# Edits to a minibinder against 6-carboxy-5,6,7,8-tetrahydropterin synthase

The target is 6-carboxy-5,6,7,8-tetrahydropterin synthase.

Target sequence: MICLKEFDFDAAHFLPNYNGKCEHLHGHTYKLVVKVEGTPDHEGMVLDFVRFKNLVKELVVSKLDHAFINDILPQPSAENIAVWVWQQLETPLHGPNYHLFEVEVWETKTSGIIYRGETC

Starting binder sequence: PHFPFFDDPNPKNRKFFKRTYKRLKEYLEKQGNGDEEEIDRQFEEMGKKMQKRFKKKAEEDEEDQ

Folding the sequences together gives this model.
Amino acid sequence: MICLKEFDFDAAHFLPNYNGKCEHLHGHTYKLVVKVEGTPDHEGMVLDFVRFKNLVKELVVSKLDHAFINDILPQPSAENIAVWVWQQLETPLHGPNYHLFEVEVWETKTSGIIYRGETC
Amino acid sequence: PHFPFFDDPNPKNRKFFKRTYKRLKEYLEKQGNGDEEEIDRQFEEMGKKMQKRFKKKAEEDEEDQ
Repeated sequence: MICLKEFDFDAAHFLPNYNGKCEHLHGHTYKLVVKVEGTPDHEGMVLDFVRFKNLVKELVVSKLDHAFINDILPQPSAENIAVWVWQQLETPLHGPNYHLFEVEVWETKTSGIIYRGETC
Repeated sequence: PHFPFFDDPNPKNRKFFKRTYKRLKEYLEKQGNGDEEEIDRQFEEMGKKMQKRFKKKAEEDEEDQ
């Protein structure tokens, strides 16, 4: 079974070009989707949704919302944000019956990155 | 330079705008290639968009109360 929660946050970034110049300063309302895969425990839950929400808010959303993301990630592409989010959540969202399955980071309604923890 | 959103009534929004501008200028000073007029134009454009977003969220919060 997969349980999921969606979050948003407002942040600004620019992507340095090969000369280090700022060519694209952008502000976005990002959508974050976090998916946990597992089996129901003895109480019939994969992961309690309130606990799930609080972990993601504390470890991720509180740090990204109202942030200049370049302070966290020198190259703050949606890809690099998704990997960073995975790294924050992988251990906290791991239990006997569940694990982190997927992180999605959307810059717009139509432009998003789906990351499933693959290592290159 | 002074931008209207530096005087945003919400202190979290003011801190966001001021910090972002400061950090943007610091990044570009390291490169030695800052076009100050273009940087200020981009920041003003981004700031107006974000301020509209913040106002919309504040109105939604009031309606929910």

All structures and effects on binding are computed predictions rather than measurements.

## K12->H, R23->Y and Q31->H

Combining K12->H, R23->Y and Q31->H in the binder's first helix reduces predicted binding. Binder positions 12 and 23 lose their salt bridges to target D65 and D71, respectively, and H31 only grazes target G20. Nearby, binder R19 loses its bridge to D71, and binder Y27 loses its packing with target F68 and its hydrogen bond to target N70. Lost charge pairing is a plausible cause, although no edit is isolated.

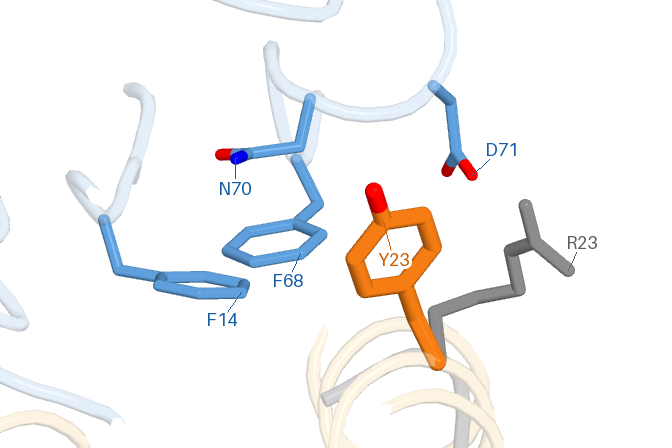
R23->Y near target F14, F68, N70 and D71, with the old side chain gray, the new one orange and target residues blue. The close-ups each come from a single predicted structure, whose polar contacts are dashed; the text counts only contacts that most of the models share.

## R23->Y, F43->I and K49->T

Predicted binding is greatly reduced by R23->Y, F43->I and K49->T. Originally, R23 pairs with target D71, while in the second helix F43 rests against target L25 and K49 has no steady partner. The mutant cannot be placed reliably on the target, so its new contacts are unknown.

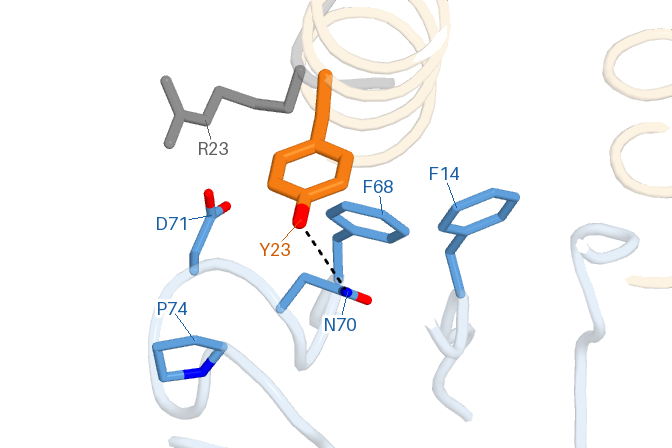
R23->Y with target F14, F68, N70, D71 and P74.

## M46->S

M46->S alone greatly reduces predicted binding. The methionine reaches from the second helix to target A12, L25 and G27, whereas the serine mutant gives no dependable arrangement. A short, polar side chain probably cannot cover this largely nonpolar patch.

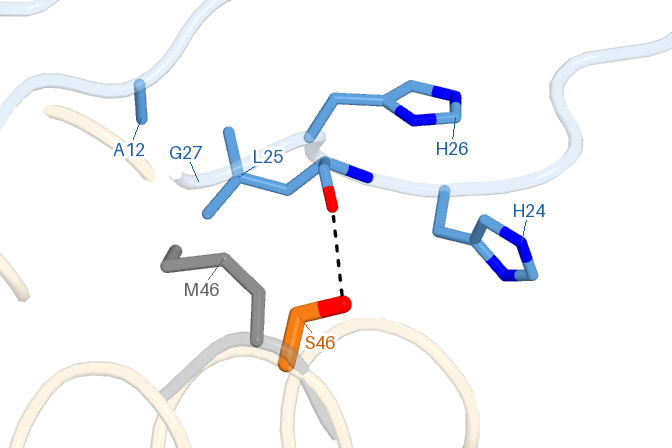
M46->S with target A12, H24, L25, H26 and G27.

## K12->R, N13->L and K57->F

With K12->R, N13->L and K57->F, predicted binding is sharply reduced. Arginine retains the charge that pairs with target D65, but leucine cannot reproduce N13's hydrogen bond to target H66, nor phenylalanine K57's salt bridges to target D8 and D10. These losses may matter, though the modelled complex is too uncertain to tell.

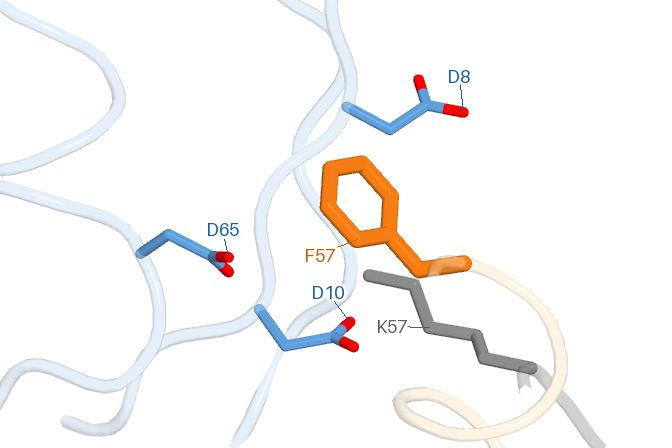
K57->F with target D8, D10 and D65.

## F16->Y, F43->Y and K57->L

The mutant carrying F16->Y, F43->Y and K57->L shows greatly reduced predicted binding. It adds hydroxyls to rings that contact target A12, H66 and A67 (binder F16) and target L25 (binder F43), and removes the charge facing target D8 and D10. No reliable placement emerges, and the effects cannot be separated.

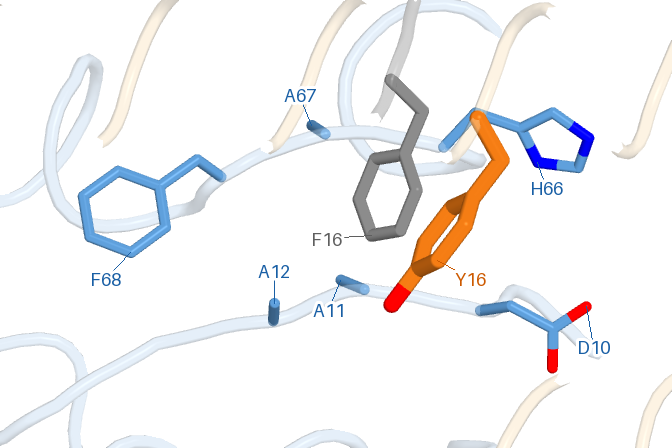
F16->Y with target D10, A11, A12, H66, A67 and F68.

## F16->Y, K49->F and F54->Y

Together, F16->Y, K49->F and F54->Y reduce predicted binding. Y16 gains a hydrogen bond to the backbone of target A67 but leaves A12, and Y54 gains one to target H66 but leaves D10. F49 meets target G27 and H28, while binder M46 loses G27 and binder K12 loses its salt bridge. The new contacts apparently fail to offset the losses.

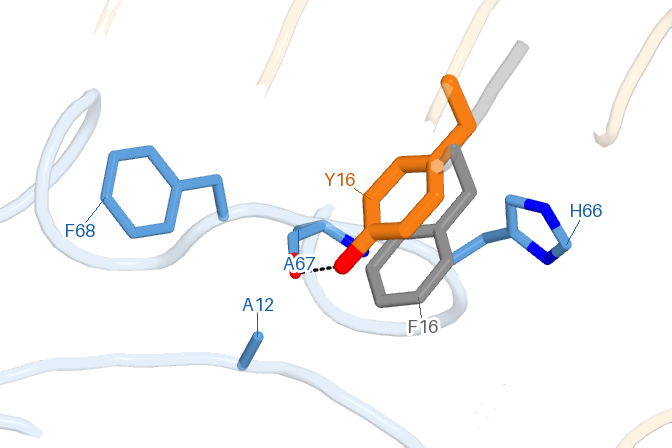
F16->Y with target A12, H66, A67 and F68.

## N10->R, N13->D and L24->F

N10->R, N13->D and L24->F improve predicted binding, and all three are carried forward in the best design so far. Binder position 10, in a loop, still has no steady contact, and D13 keeps the hydrogen bond to target H66. Where L24 meets target F14 and C22, F24 lies against target F14, L25 and F68. Binder T20 also gains contact with L25, and binder Q42 with target H24. The larger ring may fill this hydrophobic patch better, but its contribution is not isolated.

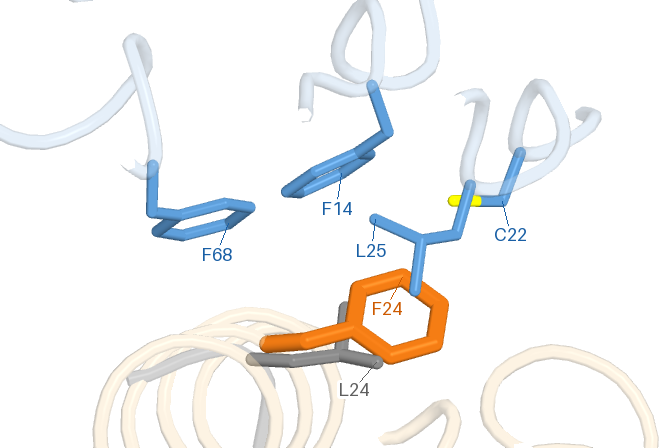
L24->F with target F14, C22, L25 and F68.

## E45->A

E45->A leaves predicted binding essentially unchanged and is not kept. Neither side chain at this second-helix position steadily contacts the target, which probably explains the tolerance.

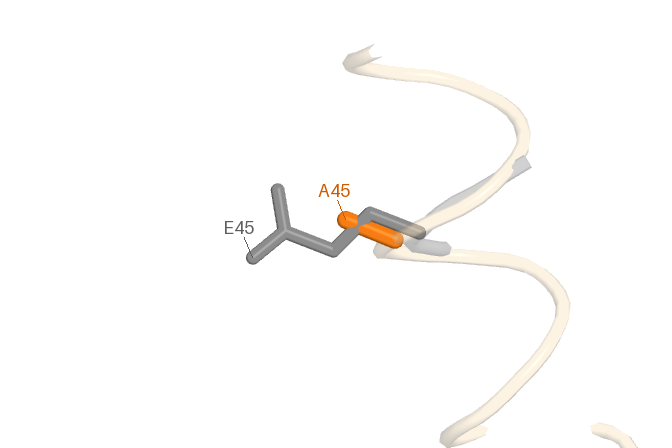
E45->A, with no target residue close enough to be drawn.

## R23->W, F24->W and F54->W

Introducing R23->W, F24->W and F54->W greatly reduces predicted binding. W23 contacts target F14, F68 and N70, but offers D71 a hydrogen bond in place of a salt bridge. W24 trades target F68 for target H24, and W54 adds a hydrogen bond to target D10. Bulk and lost charge may both contribute, though the contacts do not explain so large a drop.

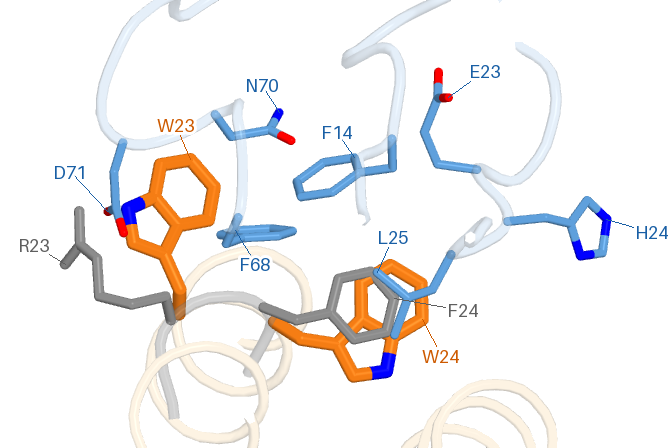
F24->W and R23->W with target F14, E23, H24, L25, F68, N70 and D71.

## Q31->R

Predicted binding is about the same with Q31->R, so glutamine stays. Near the end of the first helix, Q31 only brushes target P16 and N17, and arginine makes similarly marginal contact with target E23.

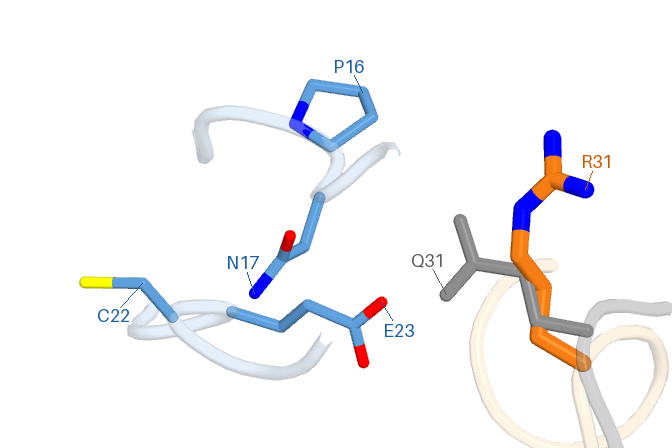
Q31->R with target P16, N17, C22 and E23.

## R23->Q

R23->Q reduces predicted binding. Glutamine preserves the packing against target F68 and D71, but a neutral hydrogen bond replaces the salt bridge to D71. This single edit suggests that positive charge matters here, consistent with the mutants containing tyrosine or tryptophan at this position.

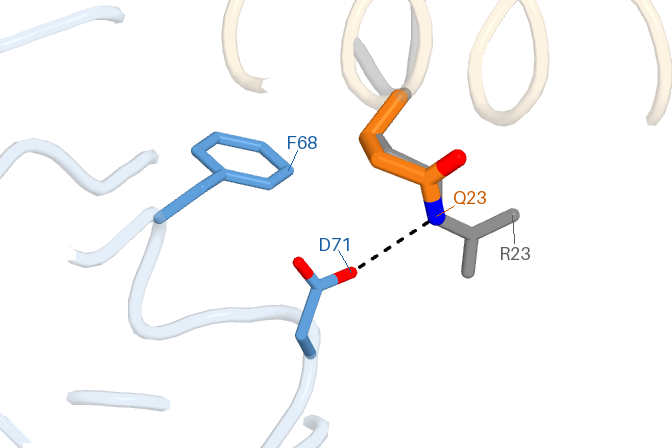
R23->Q with target F68 and D71.

## K49->H

After K49->H, predicted binding is effectively unchanged, and the edit is dropped. Lysine has no steady partner, and histidine scarcely reaches target G27. Binder R53 exchanges a hydrogen bond to the G27 backbone for salt bridges to target D8 and D10, without evident benefit.

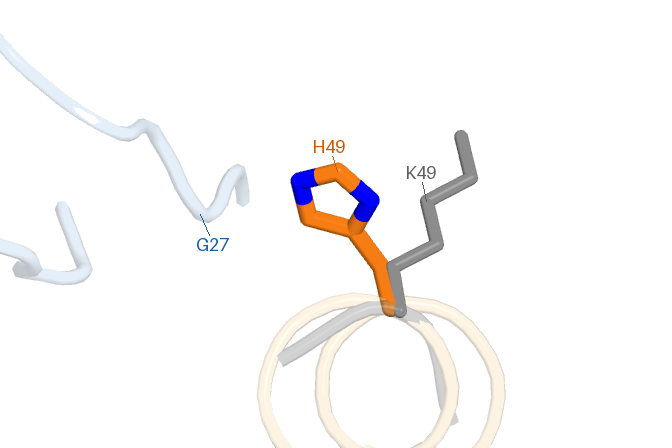
K49->H with target G27.

## D13->H, R19->N and M46->L

Predicted binding is reduced when D13->H, R19->N and M46->L are combined. H13 still hydrogen-bonds to target H66, and L46 retains methionine's contacts with target A12, L25 and H26. N19 replaces a salt bridge to target D71 with a hydrogen bond, echoing R23->Q. That is a plausible cause, but binder F24 also loses target F68, and no edit is tested alone.

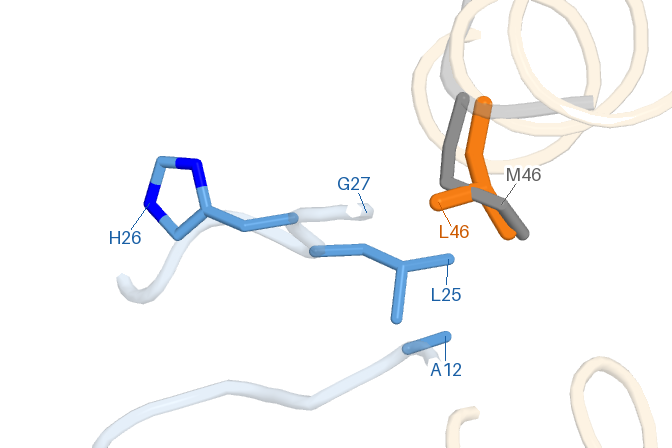
M46->L with target A12, L25, H26 and G27.

## Y27->L

Y27->L improves predicted binding, and this mutant becomes the best design so far. Leucine at this first-helix position keeps the contacts with target F14, F68 and N70 while giving up tyrosine's hydrogen bond to the N70 backbone. That bond appears dispensable. A smaller nonpolar side chain may fit more easily beside the target's rings, though the contacts alone do not explain the gain.

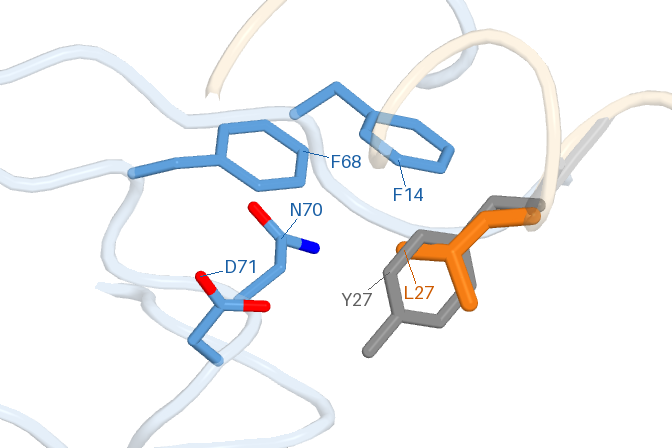
Y27->L with target F14, F68, N70 and D71.

## Q31->R in the L27 design

With L27 in place, Q31->R greatly reduces predicted binding. Glutamine's faint contact with target P16 and N17 disappears, and arginine finds no steady partner. The binder shifts on the target, and its K12 and R19 lose their bridges to target D65 and D71. The same edit is neutral alongside Y27, so its effect seems to depend on the surrounding sequence.

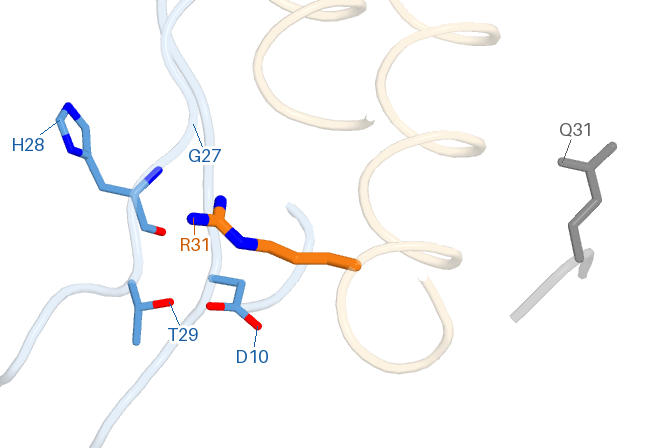
Q31->R, with the old binder laid onto the new pose, and target D10, G27, H28 and T29.

## K49->H in the L27 design

K49->H makes no appreciable difference to predicted binding and is not retained. As before, histidine only skims target G27, where lysine makes no lasting contact.

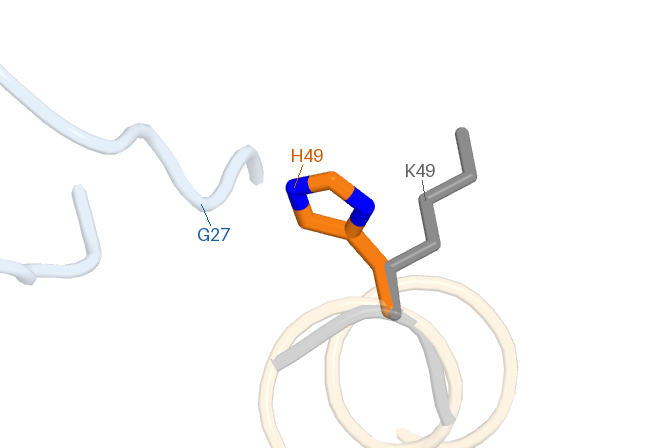
K49->H beside target G27.

## K12->R

The K12->R mutant has roughly unchanged predicted binding, so lysine stays. Arginine keeps the salt bridge to target D65 and the contact with target H66, adding hydrogen bonds to H66 and the D65 backbone. Either positive side chain seems sufficient.

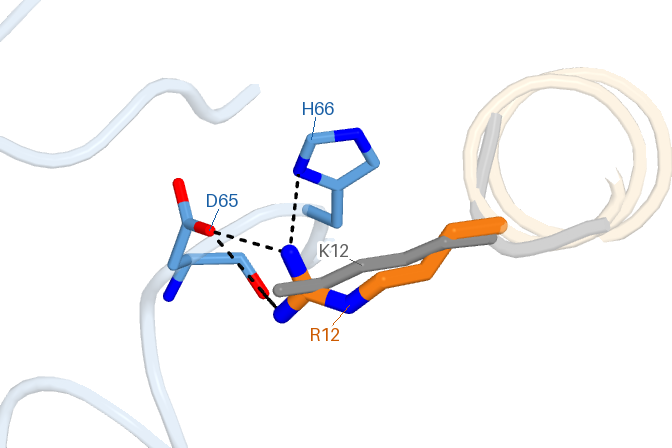
K12->R with target D65 and H66.

## D13->S

D13->S leaves predicted binding about unchanged and is not adopted. Serine loses the hydrogen bond to target H66, and binder K12 loses its bridge to target D65. Neither interaction appears essential in this design.

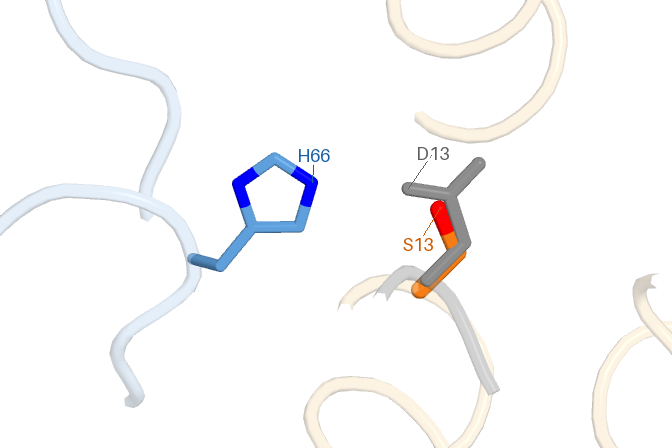
D13->S with target H66.

## The final design and what the target favors

The best design overall carries N10->R, N13->D, L24->F and Y27->L. Its predicted binding is greatly improved over the start, and its interface is modelled with confidence.

Final sequence: PHFPFFDDPRPKDRKFFKRTYKRFKELLEKQGNGDEEEIDRQFEEMGKKMQKRFKKKAEEDEEDQ

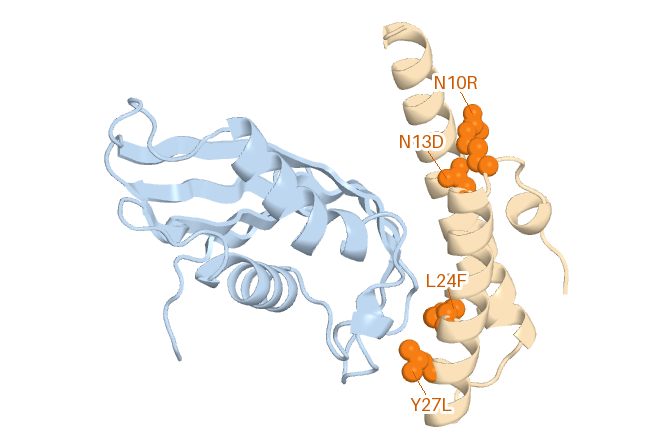
The final complex, with the target pale blue, the binder pale orange and side chains that differ from the start as orange spheres.

The predictions favor a nonpolar core across both binder helices. F24 and L27, supported by T20, L28 and F43, cover the target's F14, L25 and F68. Leucine is preferred to tyrosine at binder position 27, while the evidence for F24 comes from a combined mutant. Position 46 appears to need a sizeable hydrophobic side chain such as methionine against target A12 and L25. Binder F16 and F54 flank target H66, and every mutant altering them fares worse, though always with other edits present.

Around this core, the predictions favor positive side chains facing the target's aspartates. The evidence is clearest for binder R23 with target D71, and less direct for binder R19 with D71 and binder K57 with target D8 and D10. Binder positions 12, 13, 45 and 49 tolerate the single edits tried. The predictions argue against neutralizing the charges at 19, 23 and 57, shrinking position 46 to serine, introducing several tryptophans together, or pairing R31 with L27.